Engineer: The starting design is a minibinder against a bacterial HTH cro/C1-type domain-containing protein. How does it sit?

Target: MSKPEQDKLRKQFTRKLAIHLRSVREEKGLTQEDLAFKAGINTAYYSHLERGVYSPTMFVIWKIAEALKIDLENFMKGFDY

Starting design: METKSEEKEKLFKLLREALRAFRNGDEEELEEVKEEIREMGESPFTDFFVDFVDFLIPLVRRRRRRR

Computed backbone of the complex, before any changes:
């Protein structure tokens, strides 16, 4: 797989993950600030995650899932990749 | 190469195994899970899981050394 093709797949992955994060947060009725605070992460950083600007690690996702009181496995199962 | 649905199902099972191994302090099982994910091939999705297992392994190692 070429480098441009790999970059396209990574951007798609990042965008779909950002959409999933936003969807789950909104379903729980939380603001970005509320969720970032509960997860112990910077609010501006969280905002960039939902915009697809940064690719989070699974550890960051795990902290977010714990803040939402959702098992990490169940959070990832809902991800439409 | 597996389909996306089969890849996702296998990765979610491996994630469950990794989290169980982490809670149990089982470094050897974590290494086995990592190898199983790598055998599925490389993609942004599988890389995401491999990076997580690589994050967990040193944490188990440190906890065992503290005793």
């Amino acid at each position: 797989m070429s480098k441009p093709e790999q970059d396209k797949l990574r951007k798609q992955f990042t965008r779909k993950l950002a959409i999933h994060l936003r969807s789950v947060r909104e379903e729980k009725g939380l603001t970005q600030e509320d969720l970032a605070f509960k997860a112990g992460i910077n609010t501006a950083y969280y905002s960039h995650l939902e915009r697809g600007v940064y690719s989070p690690t699974m550890f960051v996702i795990w902290k977010i899932a714990e803040a939402l009181k959702i098992d990490l496995e169940n959070f990832m199962k809902g991800f439409d990749y | 190469m597996e389909t996306k649905s089969e890849e996702k199902e296998k990765l979610f099972k491996l994630l469950r195994e990794a989290l169980r191994a982490f809670r149990n302090g089982d470094e050897e099982e974590l290494e086995e899970v990592k190898e199983e994910i790598r055998e599925m091939g490389e993609s942004p999705f599988t890389d995401f899981f491999v990076d997580f297992v690589d994050f967990l392994i040193p944490l188990v190692r440190r906890r065992r050394r503290r005793r």

Analyst: All structures and binding effects here are computed predictions, not measurements. Binder helix 1 lays Phe12, Leu15, Leu19 and Phe22 along the target's Met76, Leu72 and Trp62, with Lys8 and Arg16 making polar contacts. Helix 3 sets Pro44 and the phenylalanines at 45, 48, 49, 52 and 55 against a hydrophobic surface around the target's Phe13, Met58 and Phe59.

Engineer: Classify the effect of L19F+F52W on affinity: enhancing, neutral or detrimental?

Analyst: Detrimental, as predicted. Binder Leu19 and Phe52 both rest on the target's Trp62, and Phe52 also meets Met58, Phe59 and Leu72. Two larger side chains may crowd this patch, but the variant has no reliable pose to confirm it.

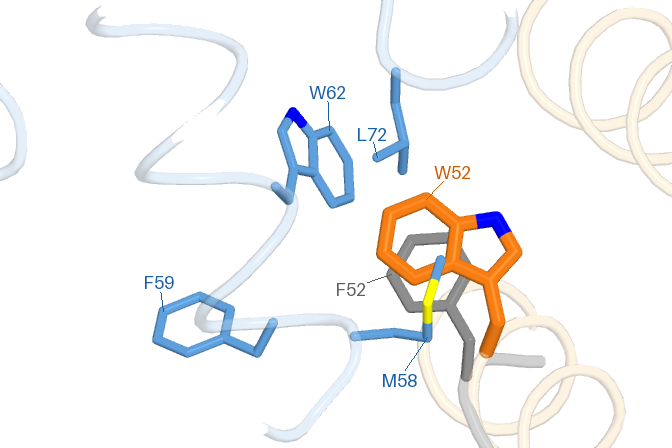
F52W beside the target's Met58, Phe59, Trp62 and Leu72, with the old side chain gray, the new one orange and target residues blue. These views use one predicted model apiece and draw its polar contacts as dashes; a bond that most other predictions lack is treated as absent in the text.

Engineer: Tell me what K8E does to affinity.

Analyst: It lowers predicted affinity. Binder Lys8 hydrogen-bonds to the backbone of the target's Phe79, whereas glutamate lies against Tyr81. A carboxylate cannot donate that bond, which probably explains the loss.

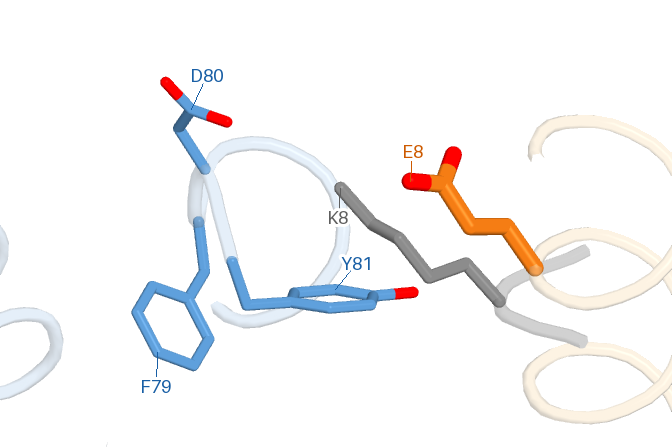
K8E near the target's Phe79, Asp80 and Tyr81.

Engineer: If you tried F22Q+F48Y+F49Y+F52Y, what would you anticipate?

Analyst: A large predicted decline, with no dependable placement. Binder Phe22 covers the target's Trp62, while Phe48, Phe49 and Phe52 surround Met58. Every replacement adds a polar group, plausibly costly to bury on this greasy surface.

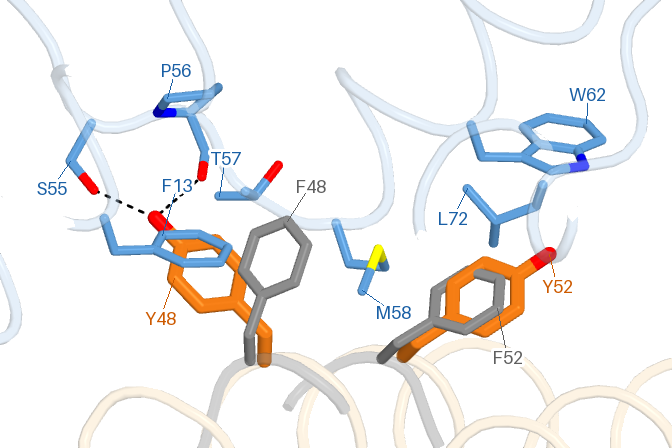
F48Y and F52Y with the target's Phe13, Met58, Trp62 and Leu72.

Engineer: Would K8D+R16F+F22E+F49Y tighten or loosen the grip?

Analyst: Loosen it greatly, by prediction, and the pose is uncertain. The binder gives up the Lys8 hydrogen bond donor and the Arg16 charge that pairs with the target's Glu73. It also puts an acid where it covered the target's Trp62. Any of these could contribute.

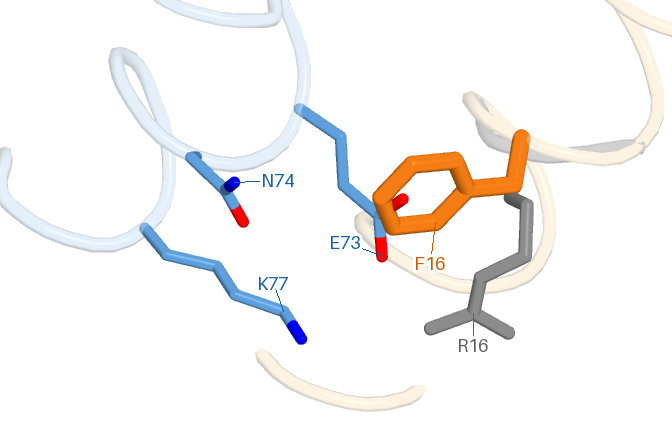
R16F laid onto the earlier pose, near the target's Glu73, Asn74 and Lys77.

Engineer: How would you classify L15F+F45H+F49L+F52L?

Analyst: As detrimental to modelled affinity. Binder Leu15, against the target's Leu72, grows, while helix 3 trades away three phenylalanines that meet the target's Phe13 or Met58. The fit may suffer, though no trustworthy pose shows where.

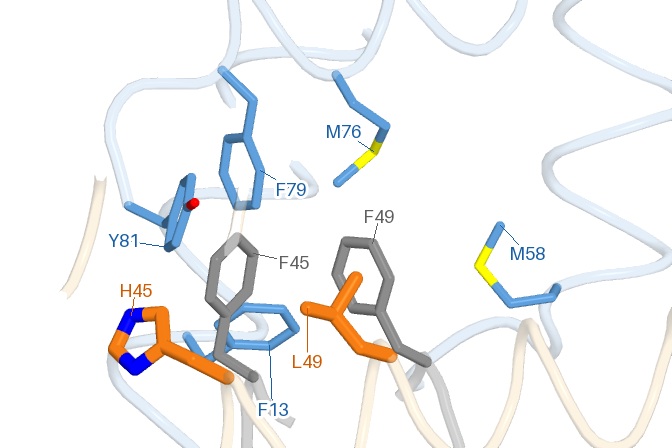
F45H and F49L with the target's Phe13, Met58, Met76, Phe79 and Tyr81.

Engineer: What does K8E+F12M+L15F+D47S do to affinity?

Analyst: Predicted affinity falls, and the placement is unresolved. Binder Phe12 and Leu15 cover the target's Met76 and Leu72, while binder Asp47 only grazes the target's Arg10. K8E is unfavorable alone, so the other mutations cannot be judged. The starting design remains the best design so far.

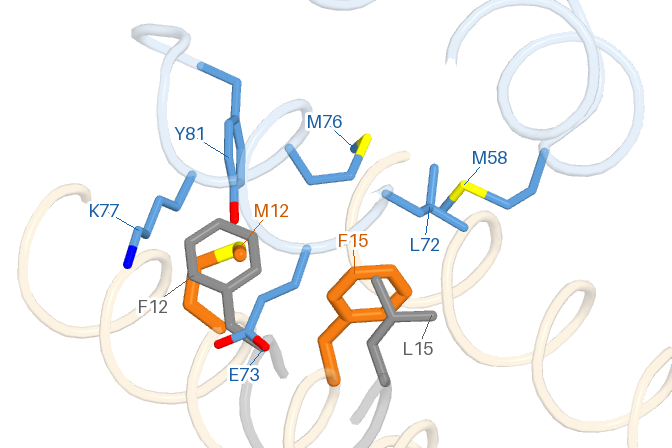
L15F and F12M with the target's Leu72, Glu73, Met76 and Lys77.

Engineer: What would you anticipate from F12L+L19V+I37T+F48M?

Analyst: A predicted improvement, making this the best design so far. Binder Leu12 keeps the target's Met76 and Lys77 and adds Glu73, and binder Val19 still meets Trp62. Binder Met48 retains the target's Phe13 and Met58, exchanging Leu17, Thr57 and Met76 for Ile61. Thr37, in binder helix 2, has no lasting target contact. Slimmer hydrophobic side chains may let the helices settle better, but no mutation earns individual credit.

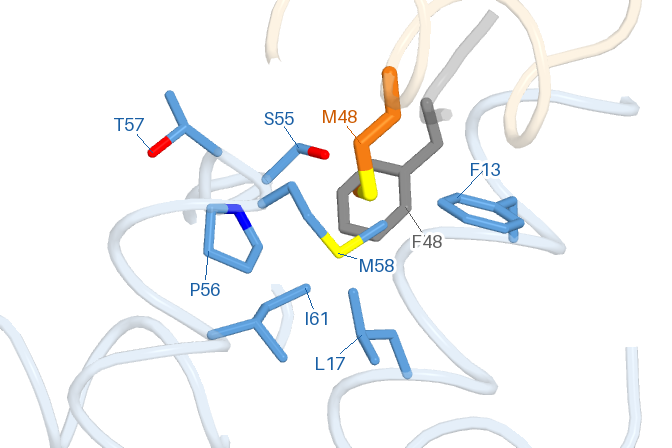
F48M among the target's Phe13, Leu17, Thr57, Met58 and Ile61.

Engineer: From there, would M48V tighten or loosen the grip?

Analyst: Loosen it, in the prediction. Binder Val48 keeps the target's Met58 but loses Phe13 and Ile61. Short, branched valine seems unable to span the space that methionine fills, so Met48 stays.

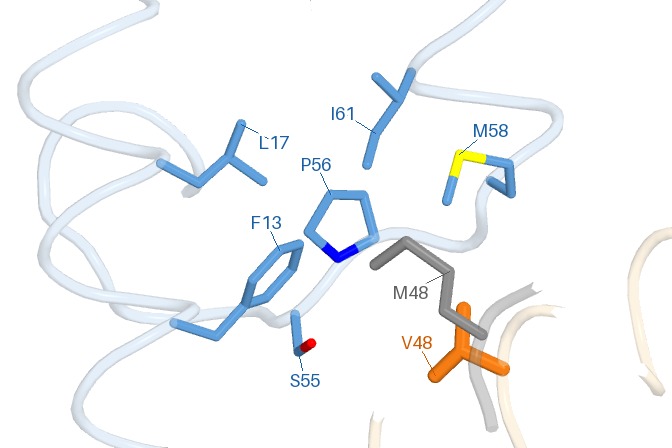
M48V with the target's Phe13, Met58 and Ile61.

Engineer: Is G25N+R65A enhancing, neutral or detrimental?

Analyst: Neutral, as computed. Neither binder loop position 25 nor helix 3 position 65 steadily contacts the target, before or after. The pair is not kept.

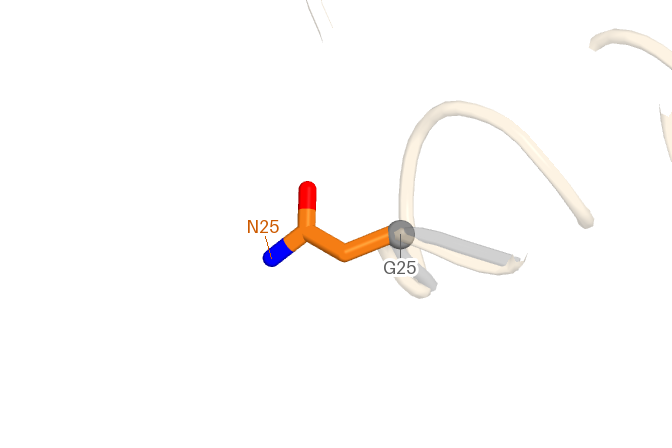
G25N, with no target residue close enough to draw.

Engineer: Tell me what L15K+F55M does to affinity.

Analyst: It sharply lowers predicted affinity, leaving no credible pose. Binder Leu15 sits on the target's Leu72 and Met76, where lysine would probably bury a charge. Binder Phe55 also gives up its ring against the target's Phe59, so the blame may be shared.

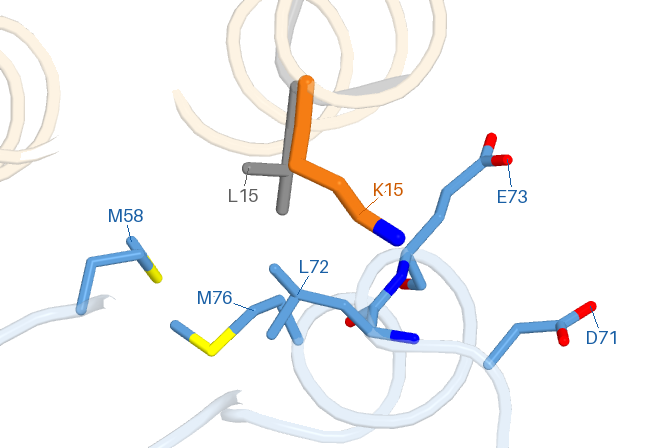
L15K laid onto the earlier pose, beside the target's Met58, Leu72 and Met76.

Engineer: If you tried L12A+L15A+R16K+R23L, what would you expect?

Analyst: A steep decline in modelled binding. In helix 1, Ala12 loses the target's Met76, and Ala15 keeps its partners with much less side chain to offer. Binder Lys16 preserves the salt bridge to the target's Glu73, while position 23 loses a glancing touch on Trp62. Binder Phe52 also parts from the target's Leu72. Thinner hydrophobic packing is a likely cause.

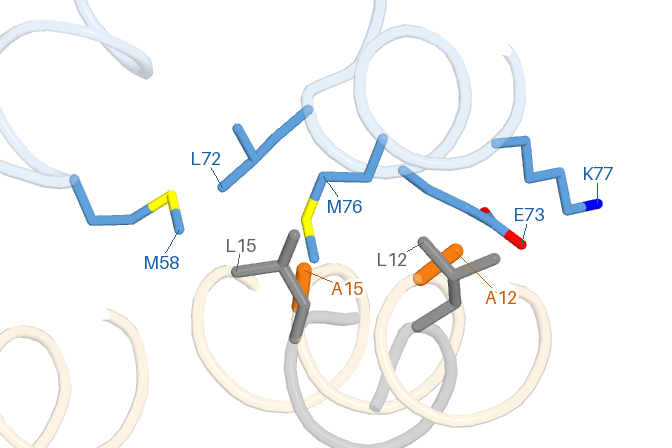
L12A and L15A facing the target's Leu72, Glu73, Met76 and Lys77.

Engineer: Would F45L tighten or loosen the grip?

Analyst: Neither, the prediction suggests. Binder Leu45 keeps the target's Phe13 and Tyr81 while letting go of Met58 and Met76. An aromatic ring seems dispensable here, but with no gain, Phe45 stays.

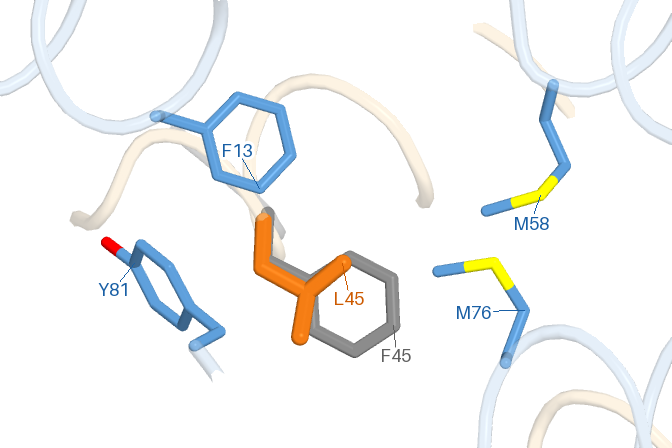
F45L with the target's Phe13, Met58, Met76 and Tyr81.

Engineer: Classify R16K on its own.

Analyst: Predicted to be neutral, and not adopted in this round. Binder Lys16 still lies against the target's Glu73 but lacks arginine's salt bridge, suggesting that this bridge contributes little.

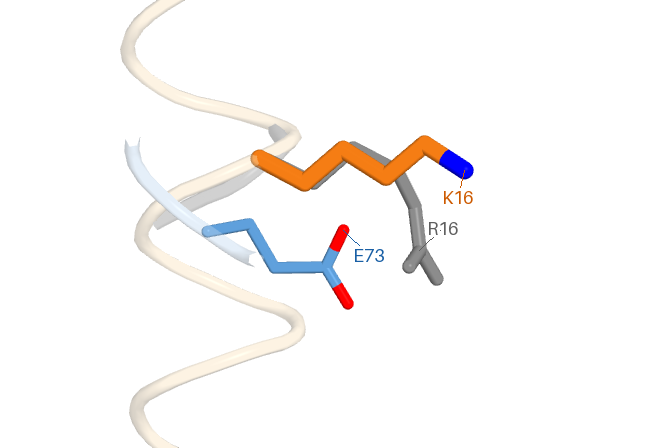
R16K beside the target's Glu73.

Engineer: What does R16K+V33L do to affinity?

Analyst: It raises predicted affinity and becomes the best design so far. Binder Lys16 again just rests on the target's Glu73. Since R16K alone is neutral, the difference points to V33L, although this helix 2 position makes no steady target contact. Leucine may adjust the binder's internal packing. Binder Arg23 gains a salt bridge to the target's Glu66, while binder Met48 loses Ile61.

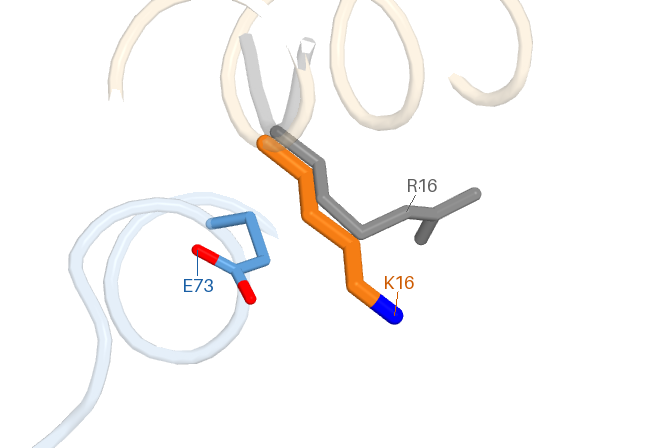
R16K, from the paired mutations, beside the target's Glu73.

Engineer: What would you anticipate from adding S43D?

Analyst: An improvement in computed binding, so it joins the best design so far. Ser43, in the binder loop before helix 3, has no stable target contact, whereas aspartate packs against and hydrogen-bonds to the target's Tyr81. Binder Lys8 and Phe45 leave that tyrosine, Lys8 gains a salt bridge to the target's Asp80, and binder Glu42 bonds to the target's Gln6. These polar links plausibly secure the interface's edge.

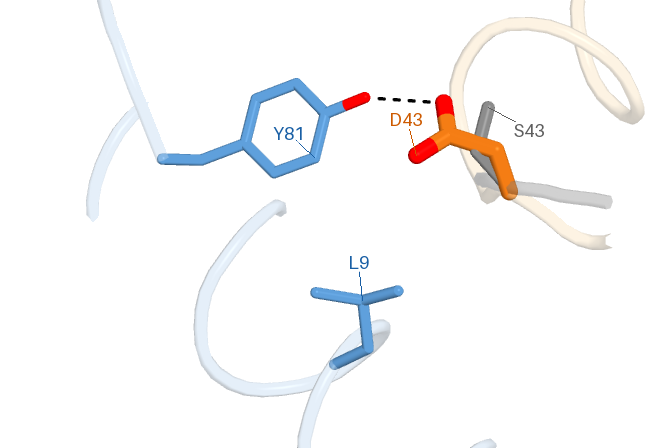
S43D near the target's Leu9 and Tyr81.

Engineer: Would K8E+L12Q+L15M+M48F tighten or loosen the grip?

Analyst: Loosen it severely, by prediction, with no convincing pose. Glutamate at binder position 8 may repel the target's Asp80, and glutamine at 12 brings polarity toward the target's Met76. Positions 15 and 48, both on the target's Met58, stay hydrophobic, and their share is unknown.

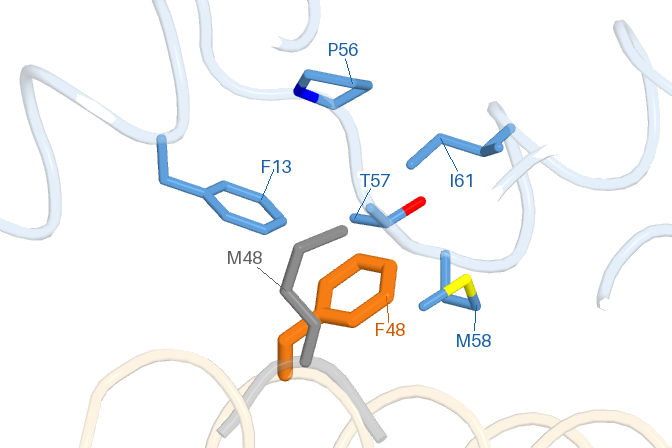
M48F laid onto the earlier pose, with the target's Phe13, Met58 and Ile61.

Engineer: How would you classify K4Q+D43N?

Analyst: Detrimental, in the model. Binder Lys4, in helix 1, and Asp43 both contact the target's Tyr81. Gln4 only brushes it, and Asn43 loses both packing and hydrogen bond. Aspartate may be the better acceptor, but the two mutations are not separated.

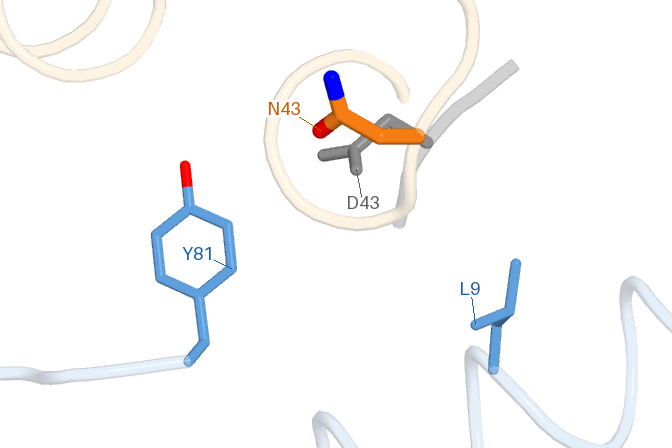
D43N near the target's Leu9 and Tyr81.

Engineer: Tell me what L12M+K16L+F45Y+D47E does to affinity.

Analyst: Predicted affinity drops a long way. Binder Met12 loses the target's Glu73, though Leu16 still touches it. Binder Tyr45 moves from the target's Met58 and Met76 to Phe13, Phe79 and Tyr81, and binder Glu47 lacks aspartate's salt bridge to the target's Arg10. The polar links to the target's Gln6, Asp80 and Tyr81 also vanish, which may account for much of the drop.

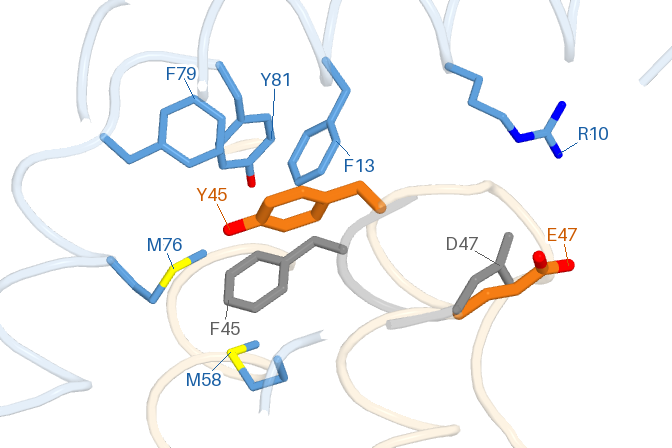
F45Y and D47E with the target's Arg10, Phe13, Met58, Met76 and Tyr81.

Engineer: If you tried E42N+F45V+D47E+M48L, what would you anticipate?

Analyst: A predicted decline. Binder Asn42 loses the bond to the target's Gln6, and binder Glu47 scarcely reaches Arg10. Binder Val45 shifts from the target's methionines to Phe13 and Tyr81, while binder Leu48 keeps its partners and adds Thr57. The polar links to the target's Asp80 and Tyr81 go too, and the remaining packing apparently cannot compensate.

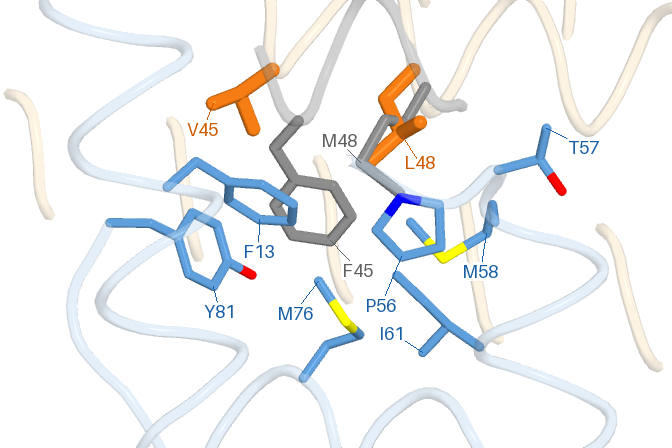
M48L and F45V with the target's Phe13, Thr57, Met58, Met76 and Tyr81.

Engineer: Which design is best overall?

Analyst: The one carrying F12L+R16K+L19V+V33L+I37T+S43D+F48M. It is predicted to bind far better than the start, with a confidently modelled interface.

Final design: METKSEEKEKLLKLLKEAVRAFRNGDEEELEELKEETREMGEDPFTDMFVDFVDFLIPLVRRRRRRR

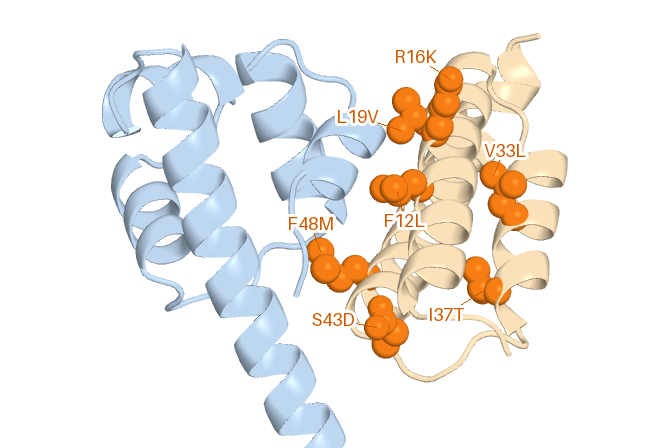
The final complex, with the target pale blue, the binder pale orange and side chains that differ from the start as orange spheres.

Engineer: What does this target want from a binder?

Analyst: The predictions favor a closely fitted hydrophobic center. On binder helix 1, that means leucines at 12 and 15 against the target's Met76 and Leu72, with Val19 and Phe22 on its Trp62. On helix 3, Pro44 and Met48 cover the target's Phe13, Phe52 spans its Met58, Phe59, Trp62 and Leu72, and Phe55 meets its Phe59. Binder position 45 tolerates leucine and position 16 takes arginine or lysine, at least when changed singly. Away from the interface, leucine is favored at binder position 33.

Around the rim, the predictions favor binder Lys8 for the target's backbone and Asp80, and binder Asp43 for its Tyr81. Binder Arg23, Glu42 and Asp47 pair with the target's Glu66, Gln6 and Arg10, though none is tested alone.

The clearest things to avoid are glutamate at binder position 8 and valine at 48. Evidence from combined mutations also argues against polar or charged groups in the hydrophobic center, alanines at 12 and 15, and enlarging 19 and 52 together.